# Mutations in a minibinder against a Panacea domain protein

The target was the antitoxin SocA-like Panacea domain-containing protein from Lactobacillaceae.

Target sequence: MNNDIDQMVNWFRVKSSQQMQELDADELSRAKVSQLLYYVQGICVVVYGINAFTDDLVAGERGVMIPAVERQYAGETGIVGYISAEDQADYDYLASIQQFQAILECVWQTFGHLSAIDLMEMVQYEQPWAETLPGEPISTELMEDYFKDKVIAKIKTDN

Starting binder sequence: NKIQAVAAFIAELKQFVPELKVELAELKAKGGKSDETKKRIKEIKDRIEQINKLIPQLEEDLAELIAEKAAEDGLNN

Backbone model:
């Protein structure tokens, strides 16, 4: 599987751009995409036994923090902006890979309507964040242990 | 739409299980006794079991989503 987190961020940026244009939706934020990626990783670990990306998920003060995302979008709250041809190509590439497209679309359709604040509050009550010391990386073991029993509950309760 | 997304996810899981079963059969046929081979066999067995538990739960959720949409569409007629 492709482990480049930037491509997955671009997948979500393209999705958000479409929703902004078609439905006047809010712009995807740096904080929100990190919570969505946490769910992508949890599902991927449960289904395939491997990480979707190798970058750390950290137990941040208000939810999951991904240092790679924070560095890439430093100083930016909204991260969509202009969608370049290269951004669209990342989206098209991941959409062509059935395993990635299935997880990304499921995460977007389940959680994409929730605000960054709502998602961060949800994440703070989940074991991977709650059982990791502040500022430390969330382990793959915690992710797998939690999500193997809870992925269905998360999909269902966000109706 | 969520119905399509969940359906596609179920289809992906159903496609992946036979792939794991093929790998499992190949490892068992080799008769490998290395710790690495034994560990991979256990991992594959655990993964198949986990996915087989997940599929019917997702199918139930999908059926509920479809029923909710059908009821919603009926109210709009």
């Amino acid at each position: 599987m492709n482990n480049d987190i930037d491509q997955m961020v671009n997948w979500f940026r393209v999705k958000s751009s479409q929703q902004m244009q078609e439905l006047d939706a809010d712009e995807l934020s740096r904080a929100k995409v990190s919570q969505l990626l946490y769910y992508v990783q949890g599902i991927c670990v449960v289904v395939y036994g491997i990480n979707a990306f190798t970058d750390d998920l950290v137990a941040g003060e208000r939810g999951v923090m991904i240092p790679a995302v924070e560095r890439q979008y430093a100083g930016e709250t909204g991260i969509v902006g202009y969608i370049s041809a290269e951004d669209q190509a990342d989206y098209d590439y991941l959409a062509s890979i059935q395993q990635f497209q299935a997880i990304l679309e499921c995460v977007w359709q389940t959680f994409g309507h929730l605000s960054a604040i709502d998602l961060m509050e949800m994440v703070q009550y989940e074991q991977p964040w709650a059982e990791t010391l502040p500022g430390e990386p969330i382990s793959t073991e915690l992710m797998e242990d939690y999500f193997k029993d809870k992925v269905i509950a998360k999909i269902k309760t966000d109706n | 739409n969520k119905i399509q997304a969940v359906a596609a996810f179920i289809a992906e899981l159903k496609q992946f299980v036979p792939e794991l079963k093929v790998e499992l059969a190949e490892l068992k046929a080799k008769g490998g006794k290395s710790d690495e081979t034994k560990k991979r066999i256990k991992e594959i067995k655990d993964r198949i079991e986990q996915i087989n538990k997940l599929i019917p739960q997702l199918e139930e959720d999908l059926a509920e989503l479809i029923a909710e949409k059908a009821a919603e569409d009926g109210l709009n007629n």

All complexes described here were modelled, so both structures and binding outcomes are predictions rather than measurements.

## Step 1: p.Ala5Ile

The mutation p.Ala5Ile, in the binder's first helix, ranked far worse than the starting design, which served as the initial reference. Ala5 had rested against Glu105 and Gln109 on a target helix, whereas the isoleucine variant could not be placed reliably on the target. Isoleucine is bulkier than alanine and branches next to the backbone, so it may have held the two helices apart. The mutation was dropped.

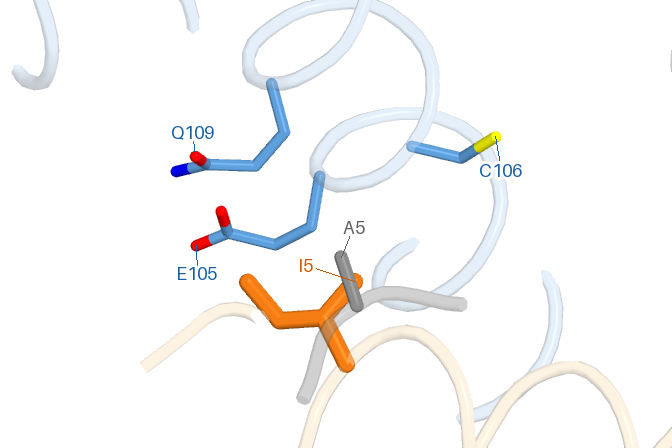
Close-up of p.Ala5Ile, with the old side chain in gray, the new one in orange, and target residues Glu105, Cys106 and Gln109 in blue. These views use one predicted model apiece and draw its polar contacts as dashes; only those that persist from model to model count as bonds in the text.

## Step 2: p.Ala5Leu

With p.Ala5Leu, predicted binding was greatly reduced, and the reference kept its alanine. The fit against target Glu105 and Gln109 again gave way to an uncertain complex. Leucine branches farther from the backbone than isoleucine and is well suited to helices, so the two results together suggested that the difficulty lay in size more than in branching.

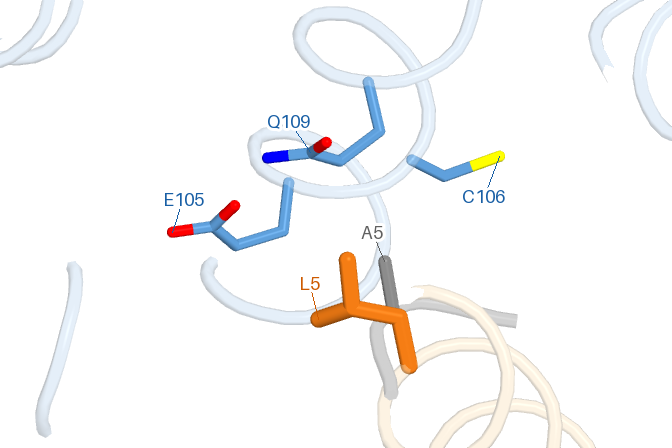
The p.Ala5Leu site beside target Glu105, Cys106 and Gln109.

## Step 3: p.Asn1Tyr

Changing the binder's first residue through p.Asn1Tyr gave a much poorer predicted binder, which was set aside. Asn1, just ahead of the first helix, had only grazed target Gln109, and with tyrosine no dependable binding arrangement emerged. A large aromatic ring may have been hard to accommodate there, but so slight an original contact did not explain the size of the loss.

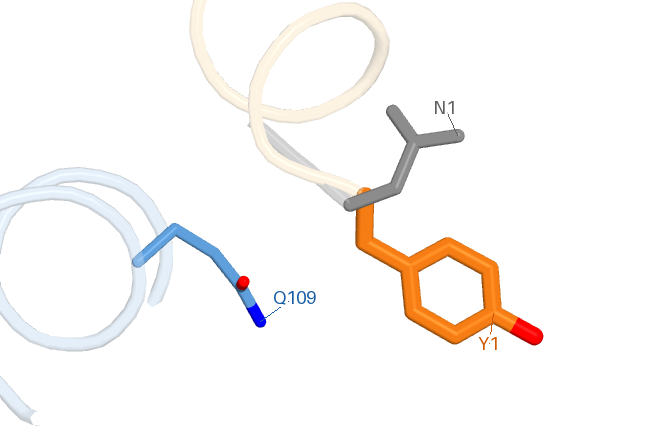
The p.Asn1Tyr site with target Gln109.

## Step 4: p.Ala8Pro

The modelled interface deteriorated sharply with p.Ala8Pro, and the reference stayed as it was. Ala8 lay within the first helix, in marginal contact with target Ala102, and the proline variant had no well-defined position on the target. Proline lacks the backbone amide hydrogen needed for helical hydrogen bonding and tends to bend a helix. It probably disturbed the one that presented binder Lys2, Ala5, Phe9 and Glu12 to the target.

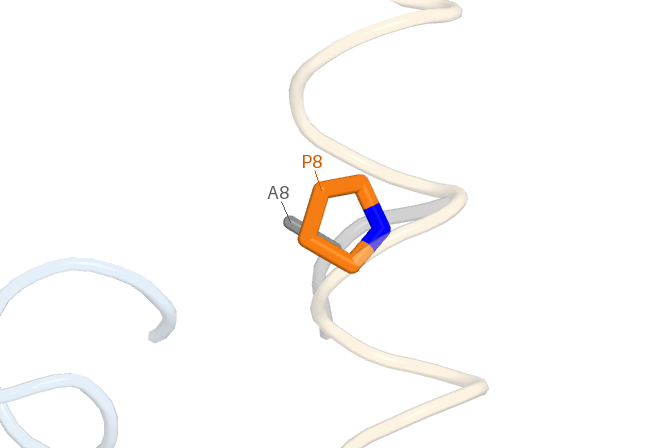
The p.Ala8Pro variant laid onto the reference pose, with no target residue near enough to be drawn.

## Step 5: p.Leu54Arg

In the binder's second helix, p.Leu54Arg was expected to reduce affinity severely and was not kept. Leu54 had nestled against target Val151 and Ile152, a match of nonpolar side chains. The arginine complex was too uncertain for its contacts to be read. A likely reason was the cost of pushing a long, charged group into a hydrophobic patch, where it would lose its surrounding water with little in return.

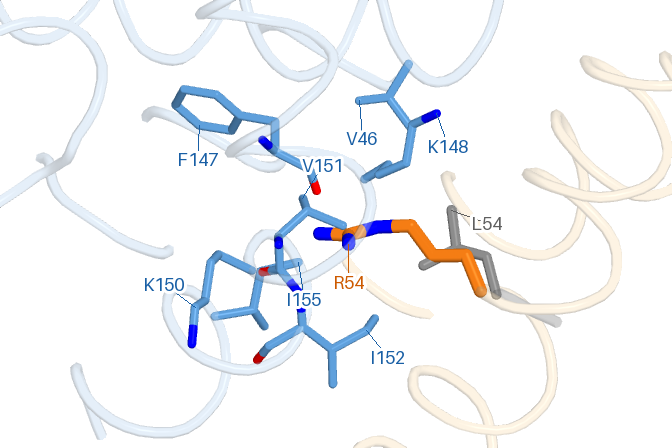
The p.Leu54Arg variant laid onto the reference pose, among target residues including Val46, Phe147, Lys148, Val151 and Ile152.

## Step 6: p.Arg47Gln

The variant carrying p.Arg47Gln ranked far below the reference and was discarded. From the second helix, Arg47 had hydrogen-bonded to the backbone of target Val45 and Val46, leaned on Val46 and formed a salt bridge with target Glu144. No trustworthy placement was obtained with glutamine. Although glutamine can donate hydrogen bonds, it is shorter and uncharged, and it presumably could not stand in for arginine across these partners.

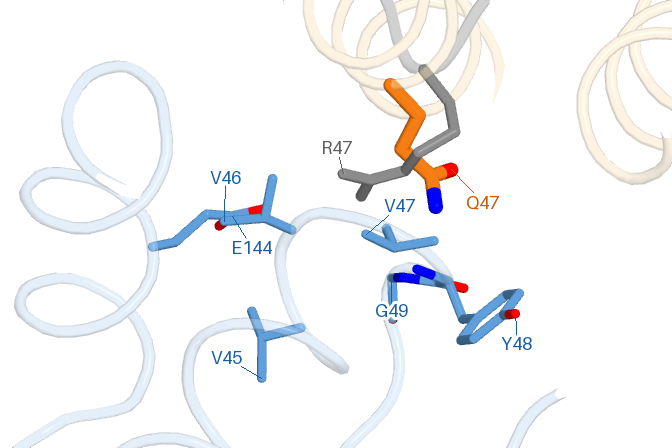
The p.Arg47Gln site with target residues Val45 to Gly49 and Glu144.

## Step 7: p.Glu12Asp

Predicted binding fell steeply with p.Glu12Asp, leaving the starting design as the reference. Glu12, in the first helix, had made hydrogen bonds to target Tyr48 and Gln98 while lying against Tyr48 and Gln99. With aspartate, the binder's position became unreliable. Aspartate keeps the charge but is one methylene shorter, so this particular design may have depended on the reach of glutamate.

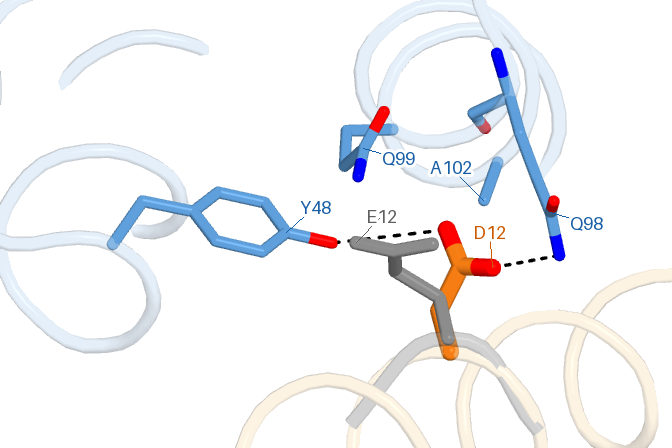
The p.Glu12Asp site facing target Tyr48, Gln98, Gln99 and Ala102.

## Step 8: p.Ile51Val

The mutation p.Ile51Val produced a better predicted binder, which became the new reference. At this second-helix position, isoleucine and valine alike only brushed target Val47. Elsewhere, binder Arg47 lost its hydrogen bond to the backbone of target Val45, so the contacts did not account for the gain. A slightly smaller hydrophobic side chain might have let the helices settle differently, but that remained conjecture.

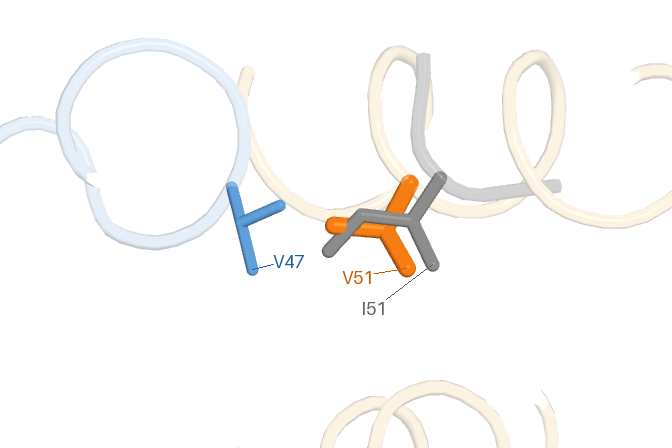
The p.Ile51Val site near target Val47.

## Step 9: p.Gln50Tyr

Adding p.Gln50Tyr improved the modelled interface, and the reference became p.Gln50Tyr/p.Ile51Val. In the previous reference, Gln50 on the second helix had lain against target Val46. Tyrosine kept that contact, rested on target Lys148 and hydrogen-bonded to the backbone of that lysine. Its broad ring and polar tip plausibly suited a site offering both nonpolar surface and an accessible backbone group.

The first helix changed its contacts too. Binder Lys2 gained a backbone hydrogen bond with target Gln109, and binder Ala5 reached target Cys106. Meanwhile, binder Phe9 lost contact with target Ile43 and Val47, and binder Leu13 also left Val47. The improvement therefore came with both gains and losses away from the mutated residue.

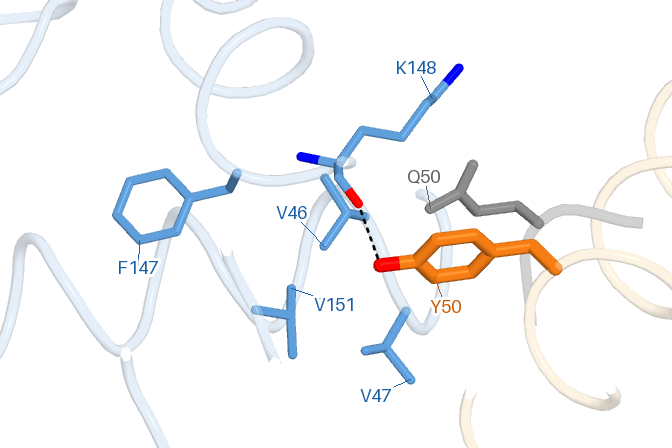
The p.Gln50Tyr site with target Val46, Val47, Phe147, Lys148 and Val151.

## Step 10: p.Asp61Phe

Farther along the second helix, p.Asp61Phe was expected to enhance affinity, and it joined the two earlier mutations in the reference. Asp61 had touched only target Lys156, whereas phenylalanine lay against Ile155, Lys156 and Asn159. An acid beside a lysine can look like a natural pairing, but Asp61 had formed no salt bridge there. The ring probably made better use of the isoleucine and the hydrocarbon stem of the lysine.

In the same model, binder Lys2 exchanged its backbone hydrogen bond with target Gln109 for a hydrogen bond to target Asn159. Binder Phe9 regained target Val47, and binder Leu13 met target Tyr48.

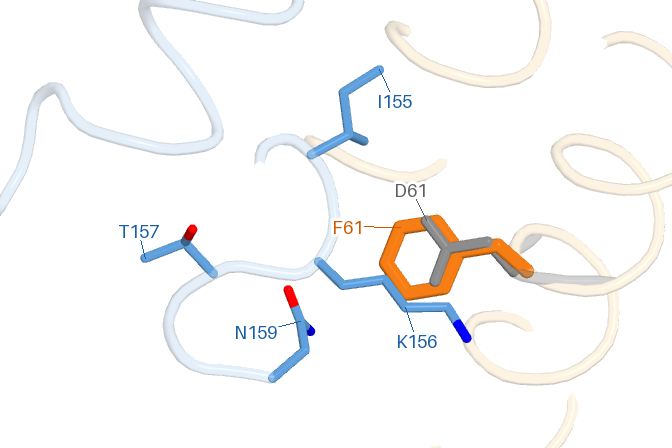
The p.Asp61Phe site with target Ile155, Lys156, Thr157 and Asn159.

## Step 11: p.Asn1Gln

Predicted binding was essentially unchanged by p.Asn1Gln, so Asn1 stayed. Glutamine skimmed target Gln109 just as asparagine had, and lengthening the amide side chain added no interaction. This conservative change was tolerated where tyrosine had not been, although the two were tried on different references and could not be compared directly.

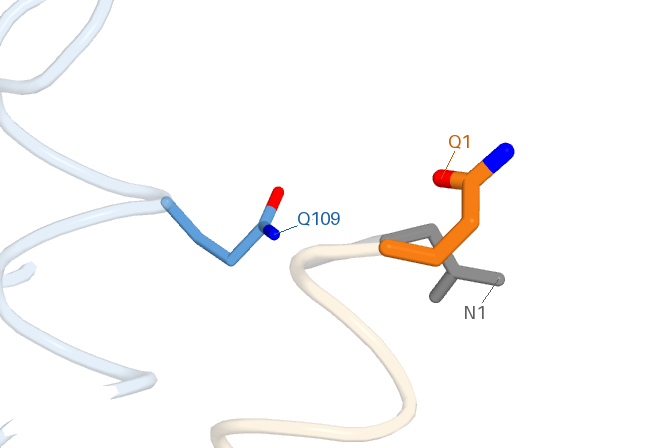
The p.Asn1Gln site next to target Gln109.

## Step 12: p.Phe16Tyr

The p.Phe16Tyr variant ranked about level with the reference and was not carried forward. Either ring at this first-helix position sat against target Tyr48, and the added hydroxyl made no hydrogen bond to the target. Binder Arg47 picked up a contact with target Val47, without evident benefit. The aromatic ring common to both residues seemed to supply what this position contributed.

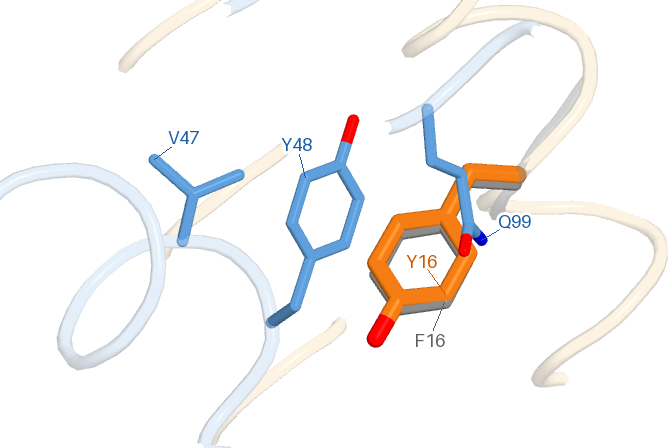
The p.Phe16Tyr site with target Val47, Tyr48 and Gln99.

## Step 13: p.Leu13Met

With p.Leu13Met, the design was neither a better nor a poorer predicted binder, and leucine was retained. Leu13, in the first helix, had contacted target Tyr48, while the more flexible methionine contacted Val47 instead.

Around it, binder Phe9 gained target Ile43 and Ile103, and binder Arg47 recovered its hydrogen bond to the target Val45 backbone. In exchange, binder Glu12 lost both its hydrogen bond and its packing with target Tyr48, and binder Tyr50 lost target Val47. These changes may have roughly cancelled.

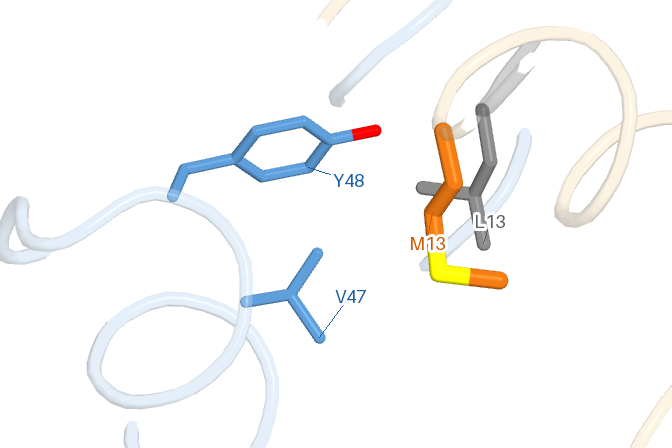
The p.Leu13Met site beside target Val47 and Tyr48.

## Step 14: p.Glu12Thr

The mutation p.Glu12Thr left expected affinity about where it was, and the reference did not change. Glu12 had hydrogen-bonded to target Tyr48 and lain against Tyr48, Gln98 and Gln99. Threonine preserved the hydrogen bond but packed only against Gln98. In this reference, a polar partner for Tyr48 appeared to be enough, with no need for a negative charge or a long side chain.

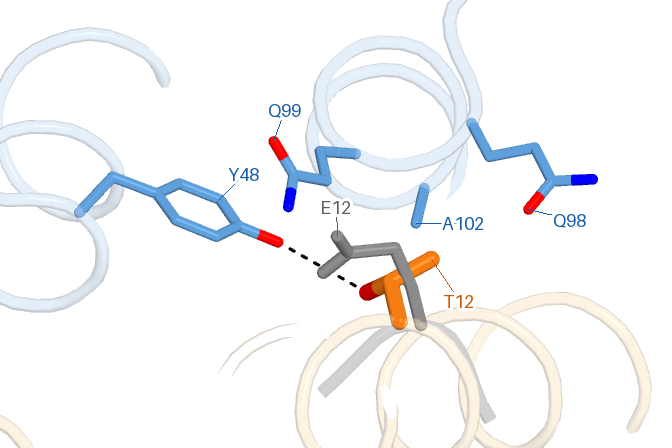
The p.Glu12Thr site with target Tyr48, Gln98, Gln99 and Ala102.

## Step 15: p.Lys2Gln

At the start of the first helix, p.Lys2Gln reduced predicted binding and was rejected. Lys2 had stretched along target Gln109, Thr110 and Ile155, hydrogen-bonding to the Ile155 backbone and to Asn159. Glutamine retained only the Gln109 contact and the bond to the Ile155 backbone. Lysine's long, flexible chain and charged tip seemed better able to bridge these two parts of the target.

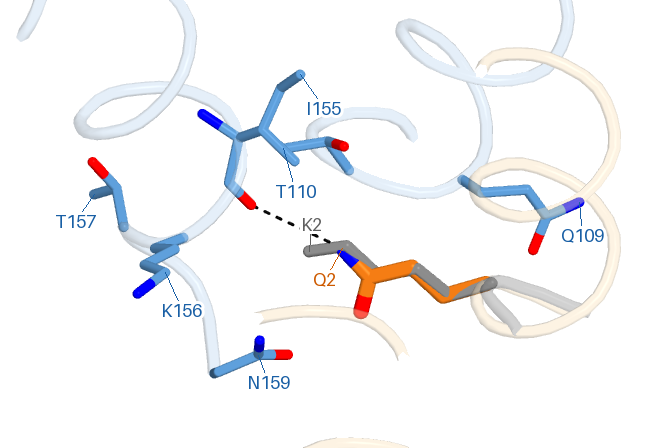
The p.Lys2Gln site among target residues including Gln109, Thr110, Ile155 and Asn159.

## Step 16: p.Glu12Asp

Applied to the current reference, p.Glu12Asp ranked about the same and was not adopted. Aspartate kept glutamate's hydrogen bond to target Tyr48 and its contacts with Tyr48, Gln98 and Gln99, and added a hydrogen bond to the Gln99 backbone. Binder Phe9 gained target Tyr48, while binder Tyr50 lost target Val46 and binder Glu64 lost its salt bridge with target Lys156.

The same mutation had been very damaging in step 7. The three second-helix mutations acquired since then may together have made the complex less reliant on position 12, a reminder that a mutation's effect depends on the design that carries it.

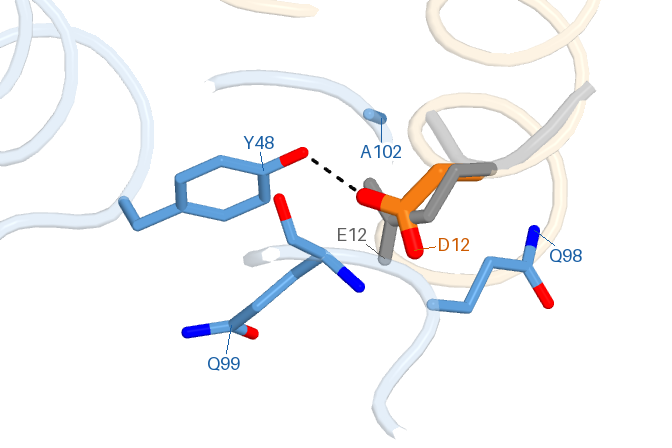
The p.Glu12Asp site alongside target Tyr48, Gln98, Gln99 and Ala102.

## Step 17: p.Lys2Tyr

Introducing p.Lys2Tyr made a far poorer predicted binder, so the reference kept lysine. Like glutamine, tyrosine held on to target Gln109 and the Ile155 backbone, but gave up the packing against Thr110 and Ile155 and the hydrogen bond to Asn159. Binder Glu12 also stopped packing against target Tyr48. Both replacements pointed to a preference for lysine's reach or charge, and the rigid bulk of the ring may have added to the penalty here.

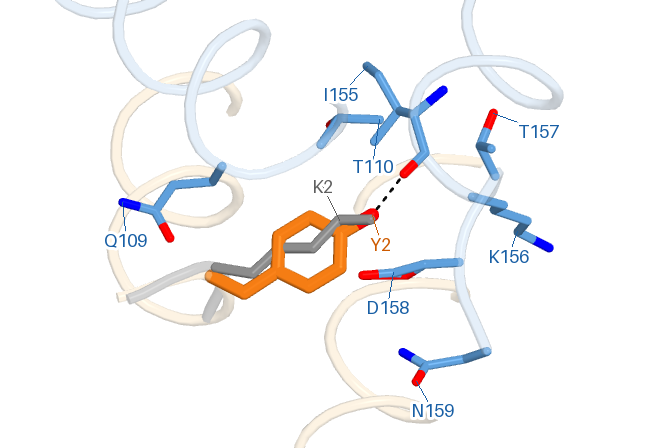
The p.Lys2Tyr site with target Gln109, Thr110 and Ile155 to Asn159.

## The final design: p.Gln50Tyr/p.Ile51Val/p.Asp61Phe

The best design of the series was the reference established in step 10. It ranked far better than the start, and its interface was modelled with confidence.

Final binder sequence: NKIQAVAAFIAELKQFVPELKVELAELKAKGGKSDETKKRIKEIKDRIEYVNKLIPQLEEFLAELIAEKAAEDGLNN

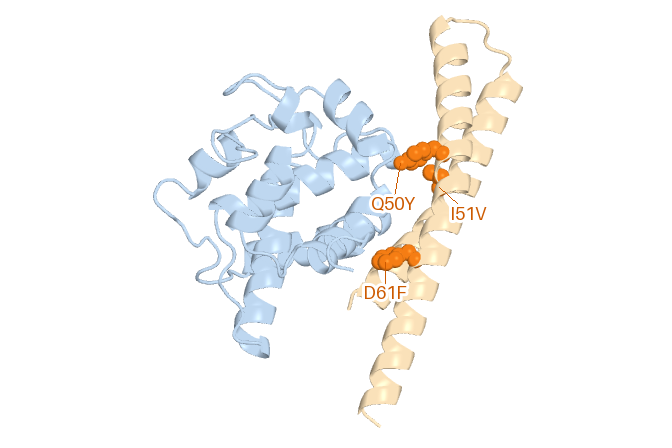
The whole final complex, with the target in pale blue, the binder in pale orange and the side chains of p.Gln50Tyr/p.Ile51Val/p.Asp61Phe as orange spheres.

## What this target wants from a binder

On the binder's first helix, the predictions favored lysine at position 2, spanning target Gln109, Thr110, Ile155 and Asn159, and a small alanine at position 5 against the target helix bearing Glu105 and Cys106. Hydrophobic residues at binder positions 9, 13 and 16 covered the region around target Val47 and Tyr48, with methionine tolerated at 13 and tyrosine at 16. Position 12 supplied a hydrogen bond to target Tyr48, and in the final background glutamate, aspartate and threonine served about equally.

On the second helix, the predictions favored arginine at 47, reaching the target Val46 backbone, and leucine at 54, against target Val151 and Ile152. Aromatic residues were preferred on either side of that leucine: tyrosine at 50 by target Val46 and Lys148, and phenylalanine at 61 by target Ile155 and Lys156. Valine ranked above isoleucine at 51, for no clear structural reason.

The predictions disfavored replacing binder Lys2 with glutamine or tyrosine. At least in the starting design, they also weighed heavily against tyrosine at position 1, bulk at 5, proline at 8, a shorter acid at 12, glutamine at 47 and a charged arginine in the hydrophobic site at 54.